Substitutions in a nanobody designed against a bacterial cupin

The target is a bacterial cupin type-2 domain-containing protein.

Target sequence: MAVAMALPNCCNQLNAQNMEKKSPEQTSVFPTGDKLPEMFSQYFIGQAYLARLTQNKDLNCPISNVTFEPGCRNNWHSHTGGQILIAISGKGYYQARGEAARLLLPGDIVEIPANVEHWHGAAPDSWFSHLAIECNPQTNKNTWLEPVDDKQYTEAILK

Starting nanobody, numbered sequentially rather than by an antibody scheme: QLQLQESGPGLVKPSETLSLTCTVSGGSLSDSDYLFGWIRQPPGKGLEWIGHIYQGIPALYNPSLENRVTISVDTSKNQFSLKLSSVTAADTAVYYCARVDAESSDPLAFDVRGQGTLVTVSS

Computed backbone of the complex, before any changes:
Amino acid sequence: MAVAMALPNCCNQLNAQNMEKKSPEQTSVFPTGDKLPEMFSQYFIGQAYLARLTQNKDLNCPISNVTFEPGCRNNWHSHTGGQILIAISGKGYYQARGEAARLLLPGDIVEIPANVEHWHGAAPDSWFSHLAIECNPQTNKNTWLEPVDDKQYTEAILK
Amino acid sequence: QLQLQESGPGLVKPSETLSLTCTVSGGSLSDSDYLFGWIRQPPGKGLEWIGHIYQGIPALYNPSLENRVTISVDTSKNQFSLKLSSVTAADTAVYYCARVDAESSDPLAFDVRGQGTLVTVSS
């Protein structure tokens, strides 16, 4: 996707493309962390990373920074406790089942209600990172469903 | 020198909840190089994956058991637990807690395992 306009916007387009293609470690204050364990590969297409940001369990509010390589996205899934996403770097998408996908840019917030089936991940030409805030962590359980294959992914992001 | 030890009742009545605790010594549940989890072996059968935690948080569940499984973590005691609800005779098995390298794609490819505890589901 290009926000191509008249010639005066050429430098802005290059800067935007550079920011979208740079890894979050070059443009984000939050660490990328480690690759997700290989057992998660069955629930993702592509490679994602996790950095746990909070350590104090008594606060009952675990926060992580999650990073997706270009084109990477998780399967459809739901959270019994809900979840909040805060987009930090790059360009990504969120889609609840039955709804149009929503473009996510830094600063965007998604409040995911309990048991709503959804997916999220990076745009095809950009890294994407977001904070994940686990809601109701003592009772929260994630349910993983089917993959978001290339056809679904492409159709979602073109609309 | 990492050690894992299962504890909990060895007999559970049908329709009740199986409950076990794994105590970890010589290592940390927060280590990002490893997952920790529960596996079981019914009599005369192979190992079956139940669920795993990563960095102190329940993360992965075997889909065939997911609706009945709850895994909890107590990081201050370096312990994690298994609750399996609505048990039947088919849930009779030796239950193990285990550690798996984060680079393994096989949830049964533990590099450290507890001694195991037999749980019998019987009236």

All structures and outcomes here come from computation, and none from measurement.

The first candidate makes two substitutions in the nanobody's CDR3, S104N and L108V. Ser104 only grazes the target's Glu38 and Met39, and Leu108 has no consistent contact. The pair is predicted to bind better and becomes the parent, the design on which further substitutions are made. Asn104 and Val108 engage the target no more than their predecessors, but the binder's Ser105 now rests against Glu38. The loop may have settled differently, though neither substitution can be credited alone.

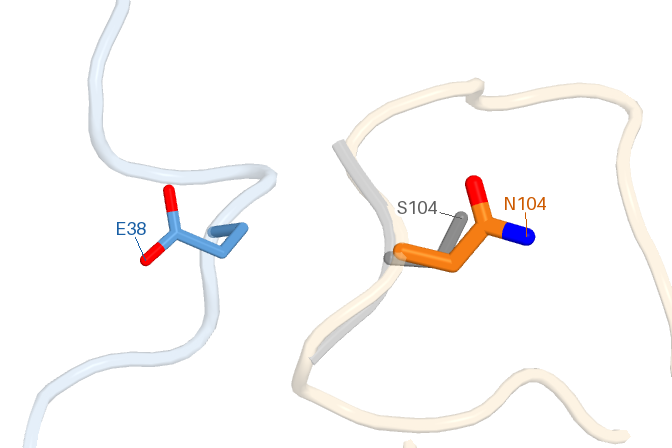
S104N beside target Glu38, with the old side chain in gray, the new one in orange and the target in blue. Dashes in these pictures mark polar contacts in a single prediction; the text follows the consensus of the predictions, so the two can differ.

The next candidate combines L60P in CDR2 with the reversion N104S. Leu60 lies against Met39, Phe40 and Tyr43 in a helical part of the target, while Asn104 brushes Glu38 and Met39. Predicted binding is far worse, and the parent stays. Pro60 reaches the same partners, but the binder loses Glu66's hydrogen bond to target Thr143 and Ser105's contact with Glu38. Proline restricts the backbone and may disturb the fit at a distance; the reversion could also contribute.

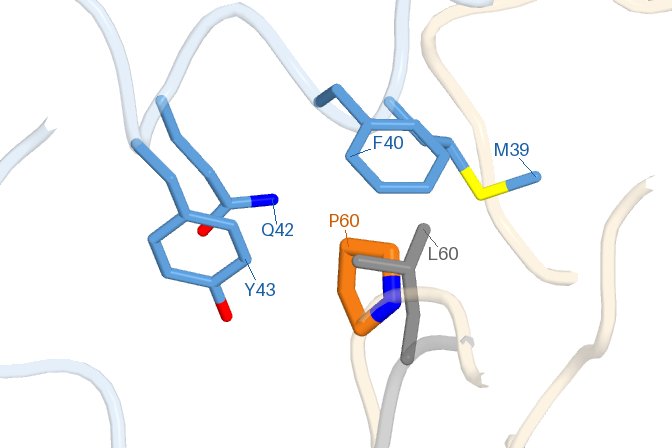
L60P with target Met39, Phe40, Gln42 and Tyr43.

L35D in CDR1 comes together with V100W in CDR3. Leu35 sits against the target's Pro37 and Met39, and Val100 just reaches Met39. This candidate is predicted to bind far worse and is dropped. No reliable arrangement of the complex emerges, so its contacts cannot be read. A carboxylate on a nonpolar surface and a bulky indole in place of a small side chain are both plausible causes.

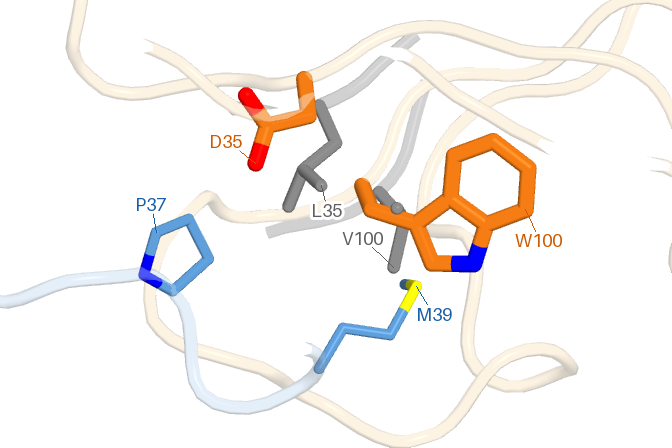
L35D and V100W overlaid on the parent's pose, with target Pro37 and Met39.

D106S removes a negative charge from CDR3, where Asp106 has only marginal contact with target Met39. The prediction is for worse binding, so aspartate stays. Ser106 touches Met39 just as lightly, and the contacts leave the loss unexplained.

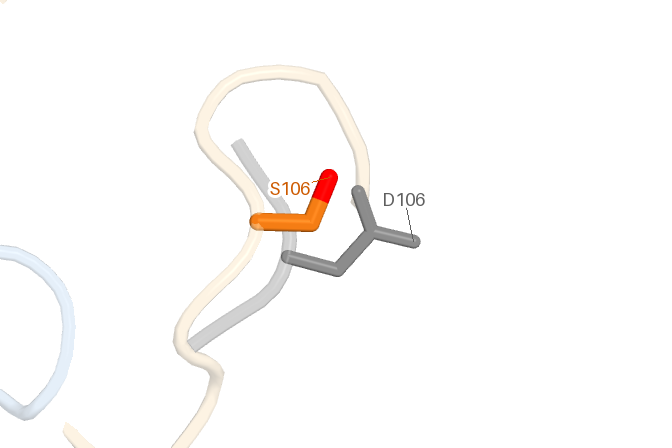
D106S, with no target residue near enough to draw.

One position earlier, S105V replaces the serine that rests on target Glu38. The candidate is predicted to bind worse and is set aside. Valine keeps the contact, so the difference may be chemical: a small hydroxyl-bearing side chain probably suits a charged neighbor better than a branched hydrocarbon does.

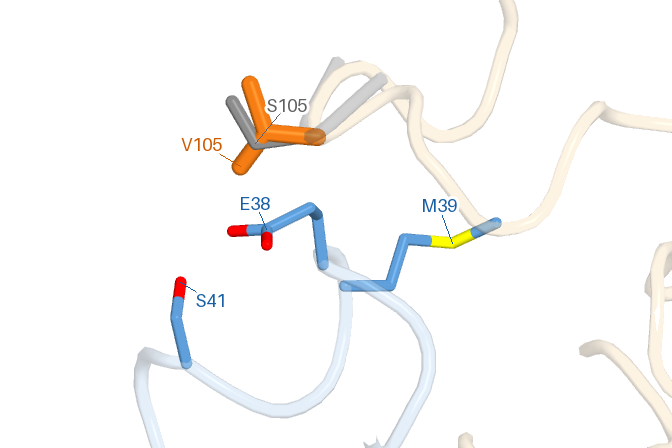
S105V with target Glu38, Met39 and Ser41.

In CDR2, Y54I changes a tyrosine that spans the target's Pro37, Phe40 and Leu50, residues from a loop, a helix and a strand. Binding is predicted to be far worse, and Tyr54 is retained. The variant cannot be placed on the target with confidence. Since isoleucine is also hydrophobic, the position seems to need more than nonpolar character, perhaps the reach and flat face of a ring.

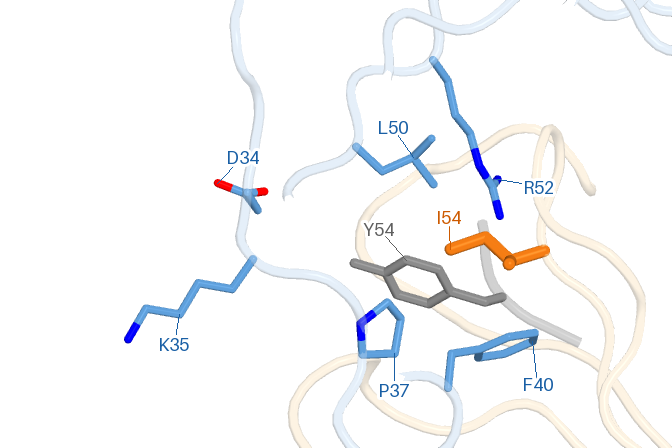
Y54I with target Asp34, Lys35, Pro37, Phe40, Leu50 and Arg52.

P107L alters a CDR3 proline that skims target Met39. This candidate is predicted to bind far worse and is not kept. It yields no dependable model of the complex. So light a contact hardly explains so large a loss; proline may instead be holding the loop in shape, or leucine may lack room.

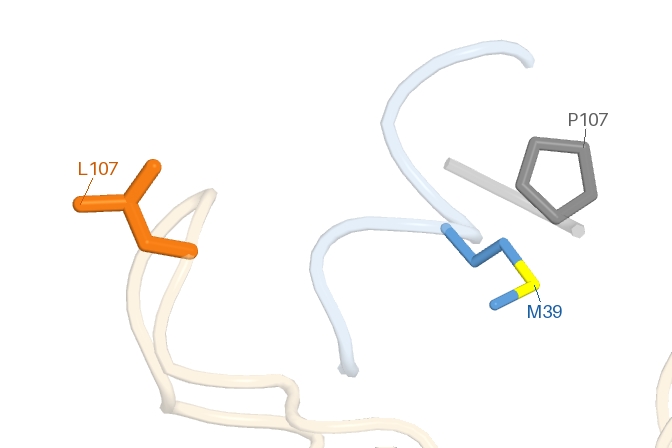
P107L overlaid on the parent's pose, with target Met39.

D33K reverses a charge in CDR1, at an aspartate with no lasting contact with the target. Predicted binding is essentially unchanged, and the parent keeps Asp33. Lys33 finds no regular partner either, which probably explains why such a sharp chemical change is tolerated.

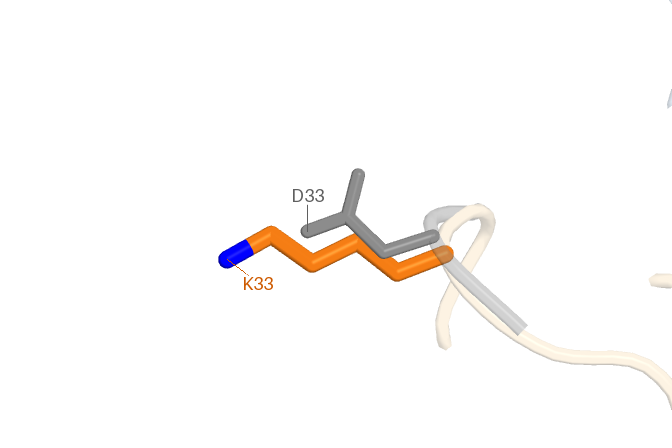
D33K, with no target residue close enough to show.

Y54D puts a short acidic side chain in place of the ring that covers target Pro37, Phe40 and Leu50. The result is far worse predicted binding, and the parent stands. As with isoleucine, no convincing bound position is found. Both replacements remove the broad aromatic surface, the likely common cause, and aspartate would also have to shed water to sit among these nonpolar residues.

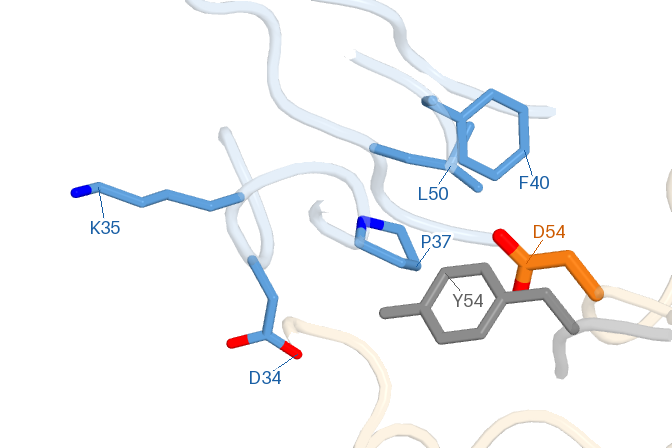
Y54D overlaid on the parent's pose, with target Asp34, Lys35, Pro37, Phe40 and Leu50.

Another candidate pairs L60E with S105T. Leu60 contacts the target's Met39, Phe40 and Tyr43, and Ser105 contacts its Glu38. The pair is predicted to bind far worse and is discarded. The modelled complex is too uncertain to give contacts. A charge facing a hydrophobic patch is the more obvious suspect, but threonine branches close to the backbone, as valine does, and may carry a cost of its own at position 105.

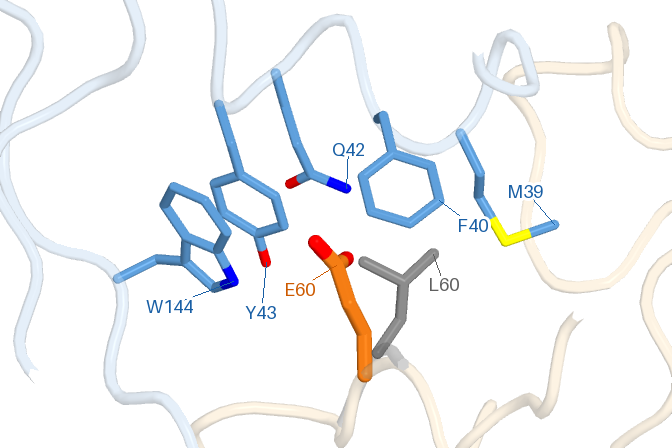
L60E overlaid on the parent's pose, with target Met39, Phe40, Gln42, Tyr43 and Trp144.

V100Q and N104R lengthen two CDR3 side chains. Val100 lightly touches target Met39, and Asn104 does the same with Glu38 and Met39. Together they are predicted to bind worse, and neither is carried forward. Both new residues remain at the fringe of the interface, while Met39 gains contact with the binder's Trp49 and loses it with Leu35. This suggests a less favorable seating of the methionine, though either substitution could be responsible.

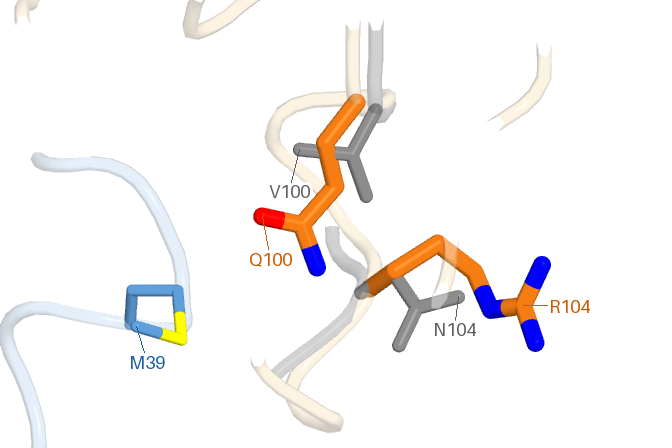
V100Q and N104R with target Met39.

I57D changes the CDR2 isoleucine that leans on Arg52, in a strand of the target. The candidate is predicted to bind far worse, so the parent is unchanged. One might expect aspartate to form a salt bridge with arginine, but no trustworthy pose results. Arginine also has a hydrocarbon stem and a flat face, and the binder's position 57 probably depends on nonpolar packing against such surfaces.

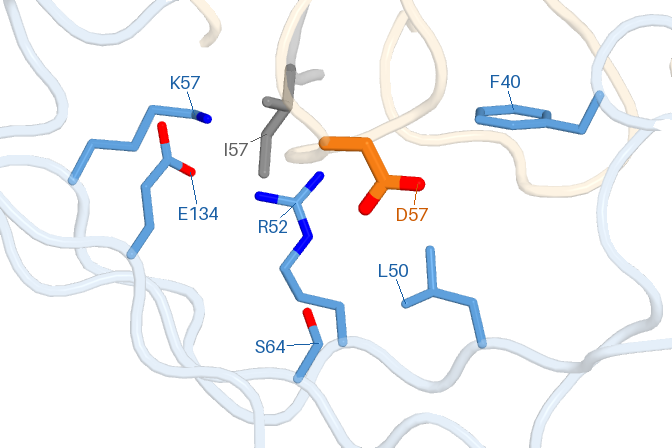
I57D overlaid on the parent's pose, with target Phe40, Leu50, Arg52, Lys57, Ser64 and Glu134.

S32G in CDR1 is combined with V100W. Ser32 forms a hydrogen bond to target Asp34, and Val100 sits at the edge of target Met39. Here predicted binding is far worse, and both substitutions are dropped. The nanobody has no well-defined placement. Glycine lacks serine's hydroxyl and loosens the backbone, while tryptophan may crowd Met39. Both candidates containing Trp100 fare badly, but each has a second change, so its share is uncertain.

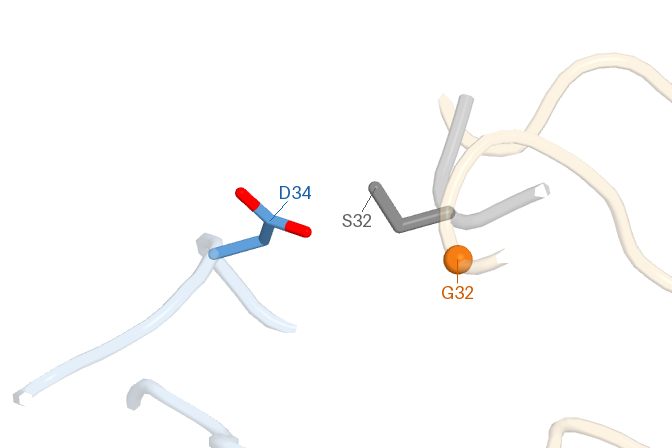
S32G with target Asp34.

L60P now appears alone, replacing the leucine that meets target Met39, Phe40 and Tyr43. It is predicted to bind worse, and Leu60 stays. Proline again keeps those partners while the binder's framework contacts shift: Thr70 gains a hydrogen bond to target Lys141, Glu66 loses its backbone hydrogen bond with that lysine, and Thr75 leaves target Lys57. Proline thus appears to change how the nanobody sits. The loss is smaller than when N104S accompanies it, which suggests that Asn104 helps, at least alongside Pro60.

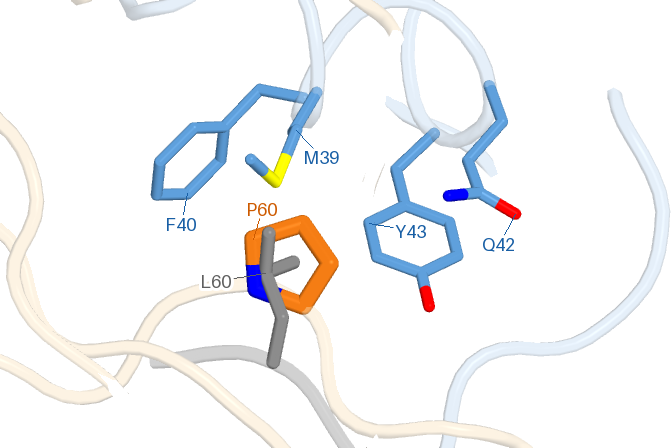
L60P as a single substitution, with target Met39, Phe40, Gln42 and Tyr43.

P58Y introduces a large aromatic side chain into CDR2, where Pro58 makes no sustained contact with the target. This candidate is predicted to bind better and becomes the parent. Tyr58 lies against the target's Phe40, Leu50 and Glu134 and forms a hydrogen bond to its Ser64. The binder gives up the contacts of Ala59 with Phe40 and of Ser105 with Glu38. The likely gain is that an unused position now offers both a ring for nonpolar surface and a hydroxyl for a polar partner.

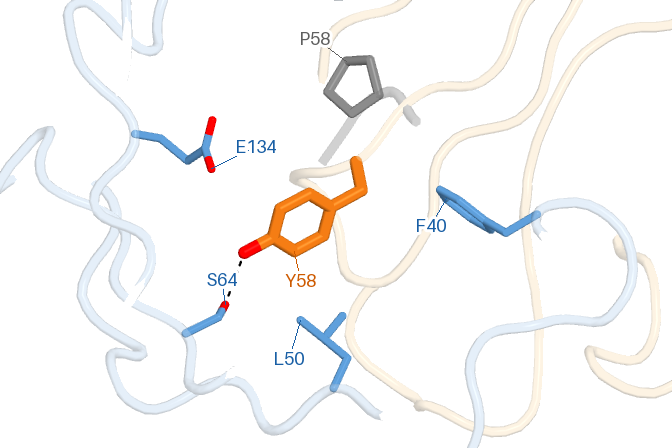
P58Y, with the previous binder overlaid on the new pose, beside target Phe40, Leu50, Ser64 and Glu134.

On this parent, I57L moves a branch point without changing side-chain size. Ile57 here touches the target's Arg52 and Pro62. Better binding is predicted, and Leu57 joins the parent. Leucine keeps both partners, while the neighboring Tyr58 adds packing against target Arg52 and Ser64 and loses it against Glu134. The binder's Gln55 also stops packing against Arg52. Leucine's shape may let the tyrosine fit more closely against the target's strands.

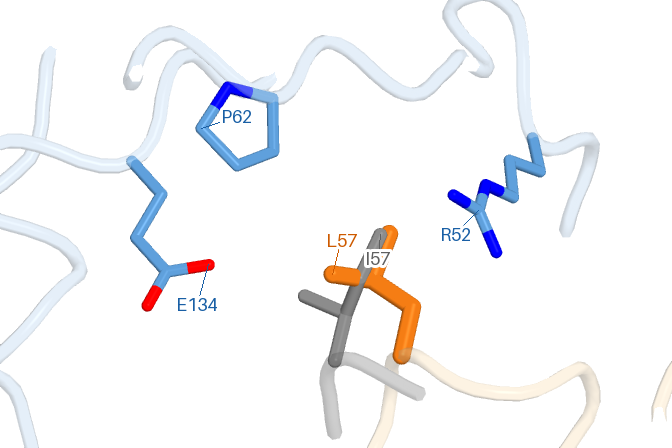
I57L with target Arg52, Pro62 and Glu134.

H52R and Y58T change two CDR2 residues at once. The binder's His52 rests on target Met39, while Tyr58 covers target Phe40, Leu50, Arg52 and Ser64 and hydrogen-bonds to the serine. The candidate is predicted to bind far worse and is not adopted. The new arginine still meets Met39, but Thr58 retains only Phe40. The binder's Trp49 gains contact with Met39 as Val100 loses it, and Gly56 loses a backbone hydrogen bond with target Lys57. Removing the tyrosine's reach is a likely cause, though the arginine's effect cannot be separated from it.

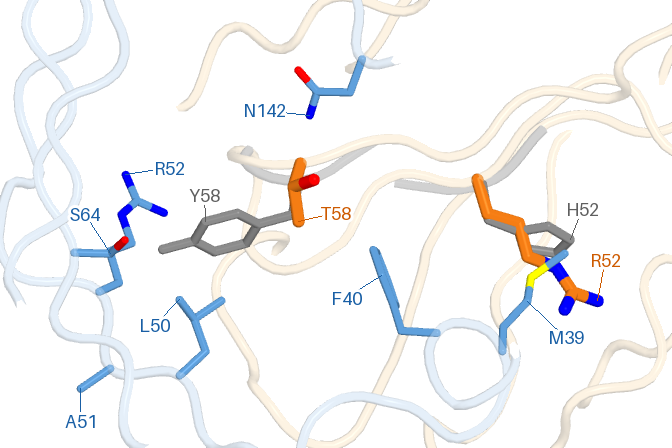
H52R and Y58T with target Met39, Phe40, Leu50, Ala51, Arg52, Ser64 and Asn142.

The best design overall carries I57L, P58Y, S104N and L108V. It is predicted to bind far better than the starting nanobody, and its interface is modelled with confidence.

Final sequence: QLQLQESGPGLVKPSETLSLTCTVSGGSLSDSDYLFGWIRQPPGKGLEWIGHIYQGLYALYNPSLENRVTISVDTSKNQFSLKLSSVTAADTAVYYCARVDAENSDPVAFDVRGQGTLVTVSS

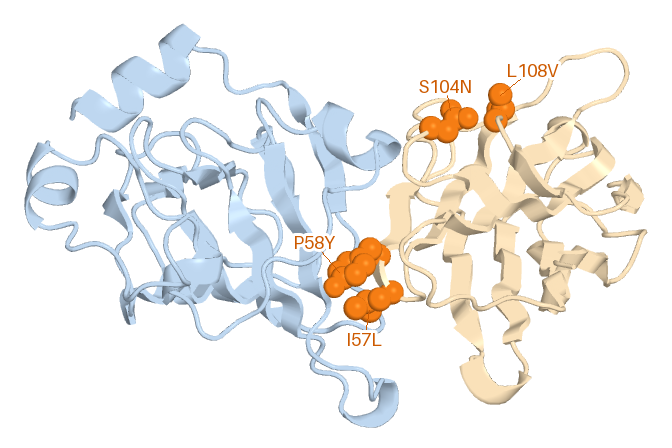
The whole final complex, with the target in pale blue, the binder in pale orange and the side chains that differ from the start as orange spheres.

Against this target, the predictions favor a binder that covers the largely nonpolar surface of Pro37, Met39, Phe40, Tyr43 and Leu50. CDR2 does much of that work, with an aromatic ring at position 54 and leucine at 60. Its Leu57 supplies nonpolar packing against target Arg52 and Pro62, and its Tyr58 combines broad packing with a hydrogen bond to target Ser64. The binder's Leu35, His52 and Val100 help surround Met39, although none is tested alone.

Polar contacts border this patch in the model. The binder's Ser32 hydrogen-bonds to target Asp34, and its Glu66 to Thr143. Backbone hydrogen bonds link binder Gln55 to target Arg52, Gly56 to Lys57, Ala102 to Glu38, and both Glu66 and Val69 to Lys141. In CDR3, the predictions favor keeping Ser105, Asp106, Pro107 and probably Asn104, despite their modest contacts.

The predictions disfavor acidic side chains at binder positions 54 and 57, an aliphatic replacement for Tyr54, and proline at 60. With less certainty, because the substitutions come in pairs, they also argue against charge at 35, 52 or 60, a larger residue at 100, glycine at 32 and a short side chain at 58.